Substitutions in a minibinder against an ABM domain-containing protein

The target was an ABM domain-containing protein: MIAVLFEAEAVPAAQQRYLALAAELSSGLAELPGFIQIERFQSLSTPGKILSLSWWEDESAVKNWRENREHQSAQEEGKSHIFSHYRIRVAQVMRDYSGPEGRHHV

The starting minibinder was: SKTDQELVSEAFYNVGKYLADAKSPEEFEDGYKKAVAWLGRFAKKYGPPARSVAALLFELISDDNSLVQKTGNLKLAKRIARKMMEPQ

A model of the two together, with the target as the first chain:
Amino acid sequence: MIAVLFEAEAVPAAQQRYLALAAELSSGLAELPGFIQIERFQSLSTPGKILSLSWWEDESAVKNWRENREHQSAQEEGKSHIFSHYRIRVAQVMRDYSGPEGRHHV
Amino acid sequence: SKTDQELVSEAFYNVGKYLADAKSPEEFEDGYKKAVAWLGRFAKKYGPPARSVAALLFELISDDNSLVQKTGNLKLAKRIARKMMEPQ
Repeated sequence: MIAVLFEAEAVPAAQQRYLALAAELSSGLAELPGFIQIERFQSLSTPGKILSLSWWEDESAVKNWRENREHQSAQEEGKSHIFSHYRIRVAQVMRDYSGPEGRHHV
Repeated sequence: SKTDQELVSEAFYNVGKYLADAKSPEEFEDGYKKAVAWLGRFAKKYGPPARSVAALLFELISDDNSLVQKTGNLKLAKRIARKMMEPQ
């Protein structure tokens, strides 16, 4: 299971609009191959910070959702100003535990 | 100089404008490319607060590929784009 973590800081007005539209978008993502779920969070300690957390069955599902950026075109100059203000991490879930005890993940 | 609220309204409206009137997946993809290019210019022109807004919008319209290319759902993508153009 793969987690994709997107982090960015933005002014409160942007956060409110983003979260409303993101919630509406999420209602339509259920048909994506290998998509499990997505949720957005606001930081309690850093009020301007958003986390978008998505869950995927495997790395090929993530690659189908997000193109490999290693082959980016000559349009990279415009995107460079955007990229300096967010962070994405793609992580492999090593263990998955839940409560109450007795749940099994196959 | 622009207030944070004016920057947010400008960014959401302009991105939505590039996407909302697409009549096919191909037209949406063309609008998406224009929206990304516009976001880059917007982020450069207004500095750090605009860069943060642009990052959220770029993630919302799906990074390197358009919402339609990723979801196959033109109606959903256009509904999101039209809501971007609405006043708060």

All structures and binding effects described here were computed, not measured.

In the first step, changing the binder's aspartate 4 to tyrosine and lysine 70 to isoleucine appeared to impair predicted binding severely. Asp4, in helix 1, had rested against target Val11, while Lys70, in helix 3, had grazed target Leu32. The variant could not be placed reliably, and neither substitution could be blamed alone.

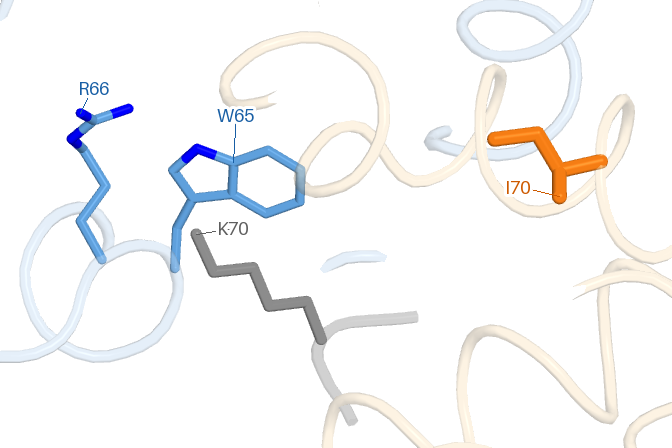
Lysine 70 to isoleucine, overlaid on the earlier pose, with the old side chain gray, the new one orange, and target Trp65 and Arg66 blue. Dashes in these pictures mark polar contacts in a single prediction; the text counts only contacts that most of the models share.

Arginine 51 to tyrosine with threonine 71 to isoleucine was predicted to be very detrimental relative to the running best. In binder helix 3, Arg51 had leaned on target His85, and Thr71 had no lasting partner. No dependable complex emerged to explain the loss.

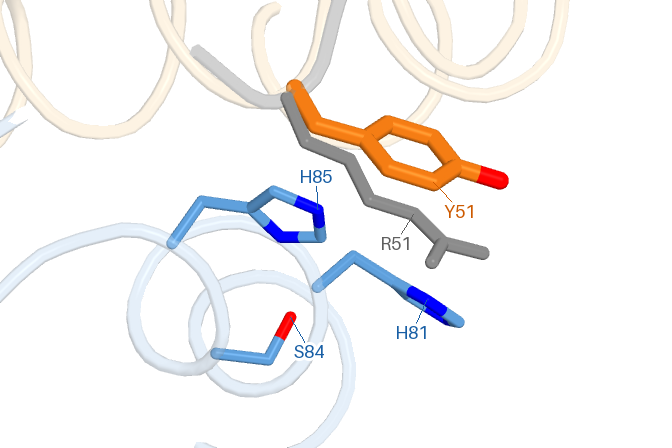
Arginine 51 to tyrosine, overlaid near target His81, Ser84 and His85.

Versus the running best, the methionine 84 to arginine variant was modelled as a far weaker binder. Met84, in helix 4, had made a backbone hydrogen bond with target Arg17. A second positive charge there may have been repelled, although the variant's position was uncertain.

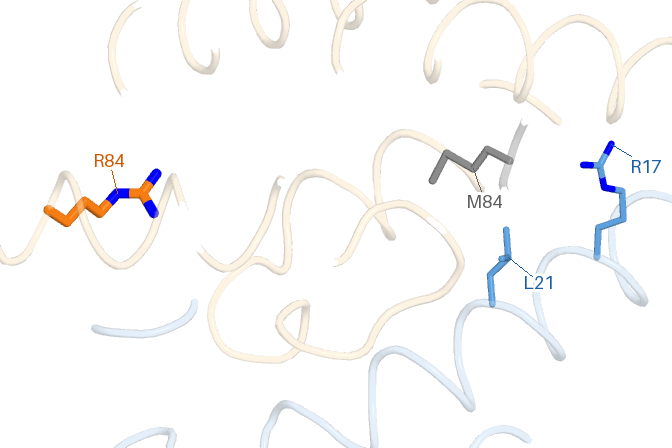
Methionine 84 to arginine, overlaid near target Arg17 and Leu21.

With leucine 39 to phenylalanine and arginine 79 to lysine, predicted affinity sank far below the running best. Binder Leu39, in helix 2, had brushed target Ile82, and Arg79, in helix 4, had formed a salt bridge with target Glu24. Either the bulkier ring or lysine's shorter reach could have mattered, but no trustworthy pose distinguished them.

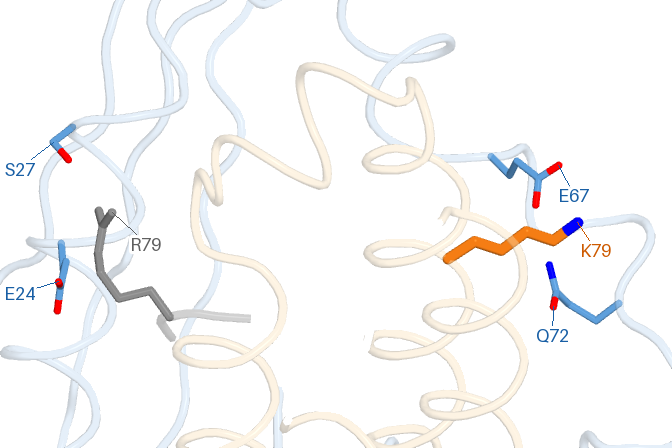
Arginine 79 to lysine, overlaid near target Glu24, Ser27, Glu67 and Gln72.

Leucine 39 to tyrosine, on its own, sharply reduced computed binding. The model found no convincing arrangement, perhaps because a large ring with a polar tip did not fit where leucine had only skimmed target Ile82.

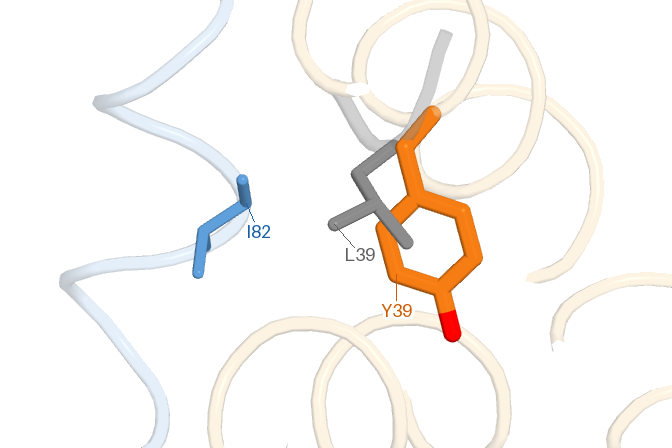
Leucine 39 to tyrosine, overlaid near target Ile82.

Proline 48 to tyrosine appeared to impair predicted binding greatly. Pro48 had made only glancing contact with target His85, so contacts explained little. Its rigid ring may have helped shape the beginning of binder helix 3.

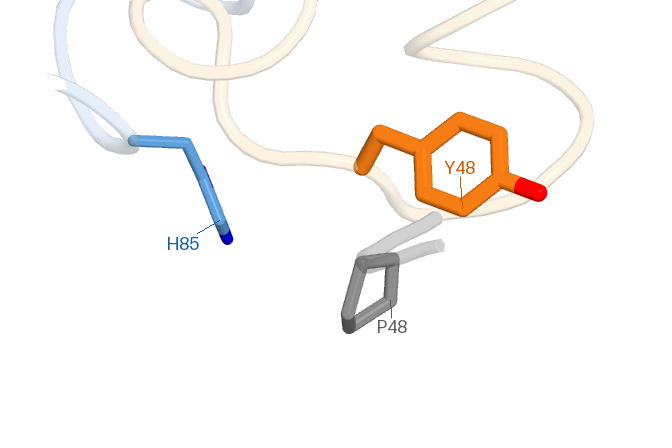
Proline 48 to tyrosine, overlaid near target His85.

Leucine 39 to isoleucine together with proline 48 to tyrosine was expected to be highly detrimental. The original residues had lightly touched target Ile82 and His85, respectively, and the variant had no reliable placement. Since Tyr48 alone had caused a large drop, this said little about Ile39.

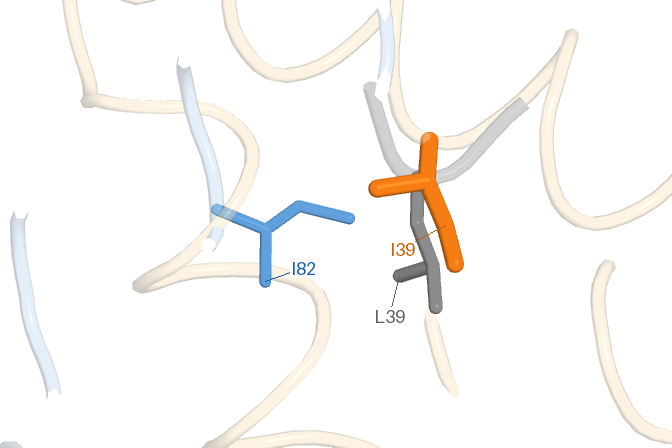
Leucine 39 to isoleucine, overlaid near target Ile82.

Versus the running best, still the starting design, the methionine 84 to leucine variant was predicted to be the stronger binder. Leu84 kept the backbone hydrogen bond with target Arg17 and added packing against target Leu21. A compact hydrophobic side chain plausibly suited that neighbour better than flexible methionine or charged arginine. Leu84 was carried forward.

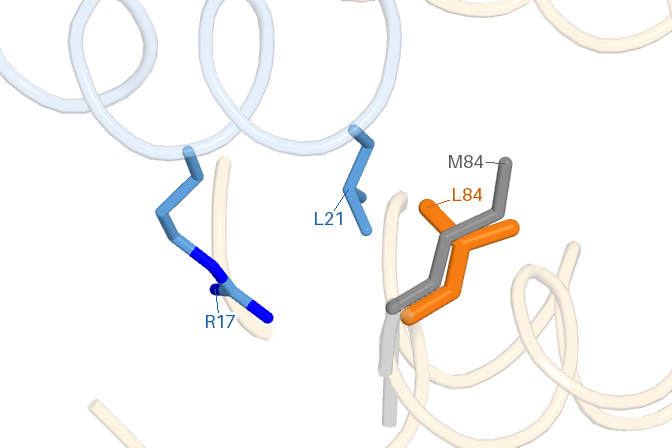
Methionine 84 to leucine, with target Arg17 and Leu21.

With proline 48 to tyrosine on this new background, predicted affinity fell far below the running best. Proline's faint contact with target His85 again gave way to an uncertain complex, so Leu84 did not make this substitution tolerable.

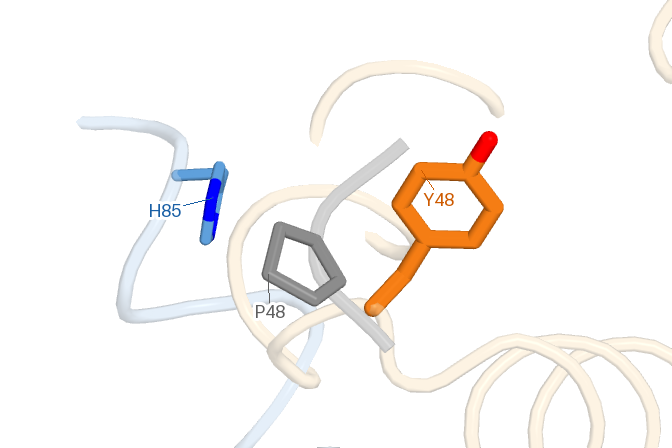
Proline 48 to tyrosine, overlaid beside target His85.

Serine 9 to aspartate improved computed binding. Ser9, in binder helix 1, had scarcely reached target Arg17, whereas Asp9 formed a salt bridge with it. Pairing opposite charges probably explained the gain, though contacts also shifted along binder helices 2 and 3. Asp9 joined the running best.

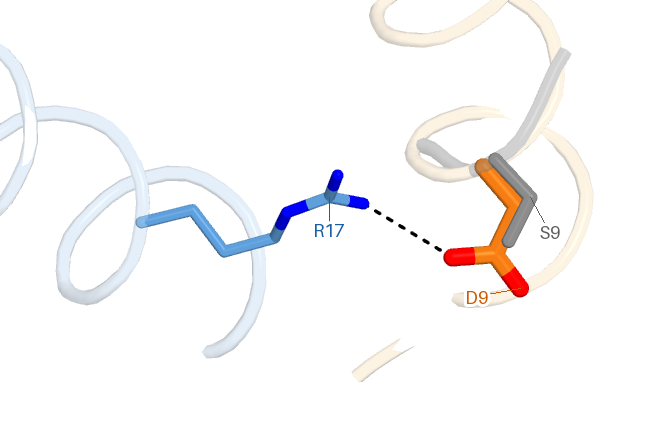
Serine 9 to aspartate, with target Arg17.

Valine 53 to isoleucine appeared to have essentially no effect on predicted binding. In binder helix 3, valine had grazed target Val11 and Ala14. Isoleucine settled against Val11, but binder Leu56 lost contact with target Ile50, possibly cancelling the benefit. Val53 stayed.

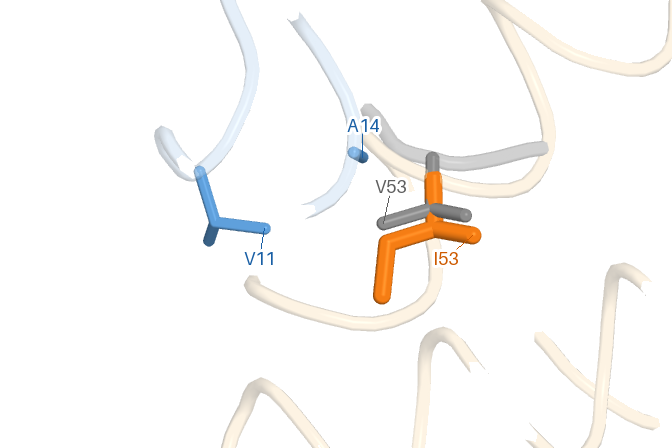
Valine 53 to isoleucine, with target Val11 and Ala14.

Serine 52 to glycine with aspartate 64 to methionine, both in helix 3, was predicted to be beneficial. Gly52 gave up serine's packing on target Ala10, only brushing that residue and target Glu9 and His85. Met64 packed against target Leu25, a hydrophobic side chain that the charged aspartate had hardly touched. Nearby, binder Ser62 and Ser66 gained hydrogen bonds to target Arg69. Better coverage of Leu25 or extra room at position 52 could have helped, but neither substitution was tested alone. Both were carried forward.

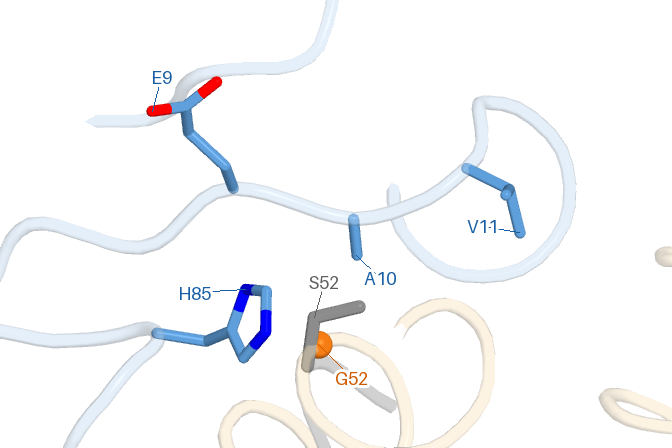
Serine 52 to glycine, with target Glu9, Ala10, Val11 and His85.

Versus the running best, the variant with proline 48 to lysine and phenylalanine 58 to tyrosine was modelled as about equally good. Lys48, like proline, just skimmed target His85. Tyr58, in helix 3, kept contact with target Tyr86, added target Phe83 and hydrogen-bonded to the backbone of target Glu70. However, binder Ser62 and Ser66 lost their bonds to target Arg69, suggesting an even trade. Neither substitution was kept.

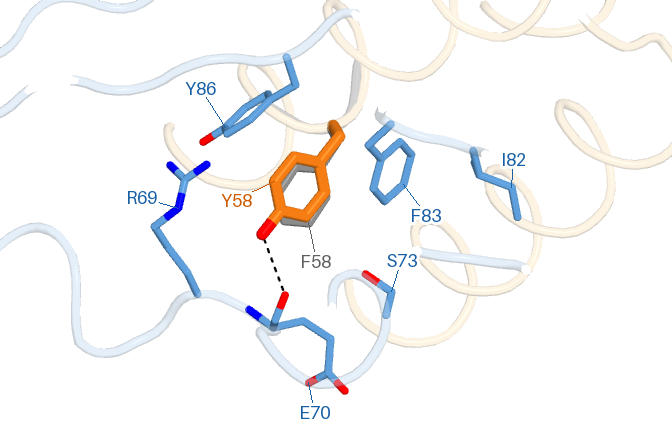
Phenylalanine 58 to tyrosine, with target Arg69, Glu70, Phe83 and Tyr86.

With aspartate 4 to glutamate and phenylalanine 12 to tyrosine, predicted affinity stayed roughly level. Both helix 1 positions retained their target partners: Val11 for Glu4, and Ala14, Arg17 and Leu21 for Tyr12. Tyrosine added hydrogen bonds to the target backbone at Ala14 and Tyr18, which may only have repaid the cost of taking its hydroxyl out of water. The running best was unchanged.

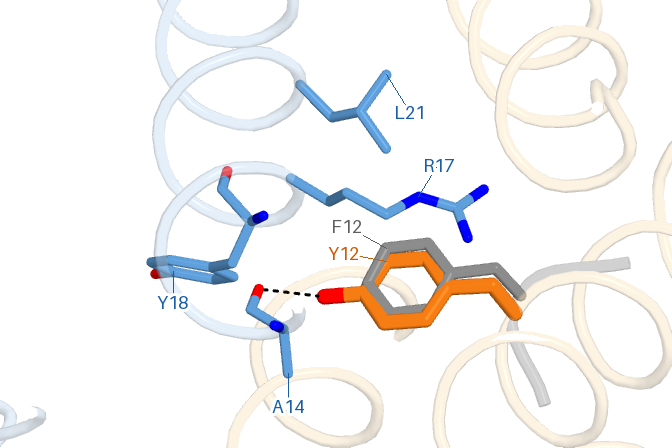
Phenylalanine 12 to tyrosine, with target Ala14, Arg17, Tyr18 and Leu21.

Alanine 43 to tyrosine with aspartate 63 to glutamate did essentially nothing to computed binding. Tyr43, in helix 2, reached target Ser80 and His81, where alanine had no consistent contact. Glu63, in helix 3, stayed against target Leu25 and Trp65 but switched its salt bridge from target Arg69 to Arg40. Binder Ser62 and Serine 66 also lost their bonds to Arg69. Gains and losses seemed to balance, and the pair was set aside.

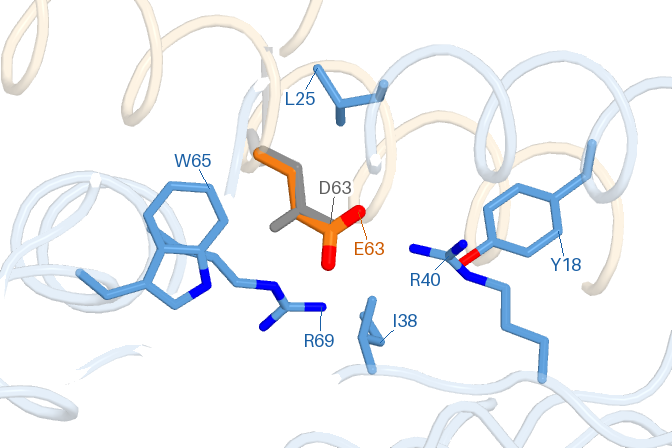
Aspartate 63 to glutamate, with target Leu25, Arg40, Trp65 and Arg69.

Glutamate 59 to phenylalanine appeared to impair predicted binding. Glu59, in helix 3, had touched target Phe6 and formed salt bridges with target Arg66 and Arg69. The ring packed against target Phe6, Tyr18 and Arg69 but offered no charge. The bonds from binder Ser62 and Ser66 to Arg69 also disappeared, but earlier variants had tolerated that, making the lost salt bridges the likelier cause. Glu59 stayed.

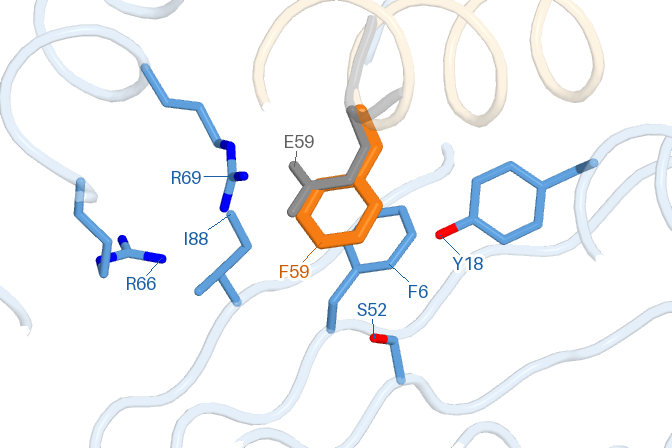
Glutamate 59 to phenylalanine, with target Phe6, Tyr18, Arg66 and Arg69.

Alanine 37 to proline was likely neutral for predicted binding. A marginal contact between binder helix 2 and target Glu76 faded, as did the bond from binder Ser62 to target Arg69. Proline often disrupts helices, and the contacts did not explain its tolerance here. It was not retained.

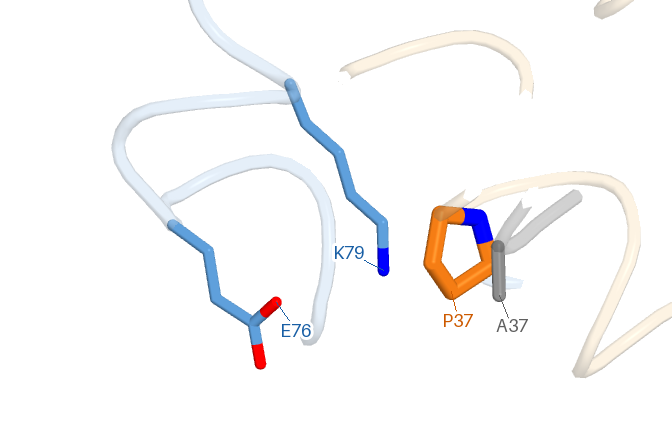
Alanine 37 to proline, with target Glu76 and Lys79.

Versus the running best, the asparagine 65 to lysine variant was expected to bind about equally well. Asn65, in helix 3, had only brushed target Asn68, while lysine hydrogen-bonded to that residue's backbone. Restraining a long, flexible side chain may have offset the bond, and Asn65 stayed.

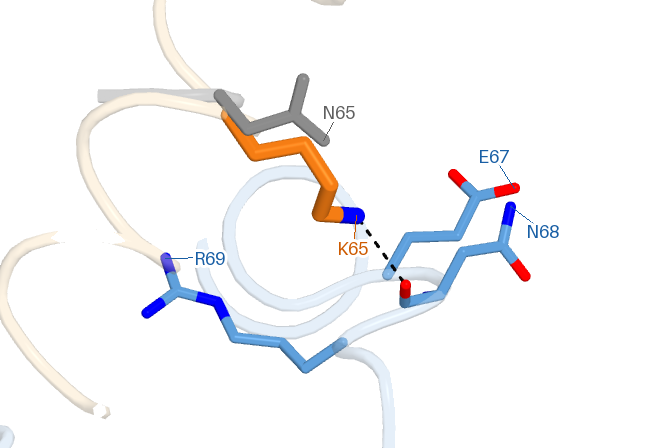
Asparagine 65 to lysine, with target Glu67, Asn68 and Arg69.

The best design overall combined Asp9, Gly52, Met64 and Leu84, and ranked far above the start, with a confidently predicted interface.

Its sequence was: SKTDQELVDEAFYNVGKYLADAKSPEEFEDGYKKAVAWLGRFAKKYGPPARGVAALLFELISDMNSLVQKTGNLKLAKRIARKLMEPQ

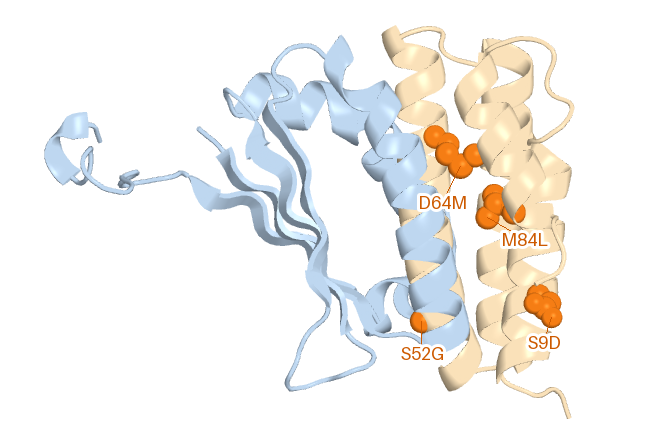
The final complex, with the target pale blue, the binder pale orange and side chains that differ from the start as orange spheres.

The predictions favored hydrophobic coverage of target Ala14, Tyr18, Leu21 and Leu25, supplied by an aromatic ring at binder position 12 and by binder Leu56, Leu60, Met64, Leu67, Leu76, Ile80 and Leu84. Binder Ala55 and a ring at position 58 covered target Tyr86. Around this core they favored complementary charges: binder Asp9 for target Arg17, binder Glu59 for target Arg66 and Arg69, binder Asp63 for that same Arg69, and binder Arg79 and Lys83 for target Glu24. Gly52 and Met64 were supported only as a pair.

The predictions argued against arginine at binder position 84, phenylalanine at 59, and tyrosine at 39 or 48, although lysine at 48 was tolerated alongside Tyr58. Extra hydrogen bonds did not reliably raise predicted affinity. The clearest single gains came from matching a target leucine with a hydrophobic side chain and a target arginine with an acidic one.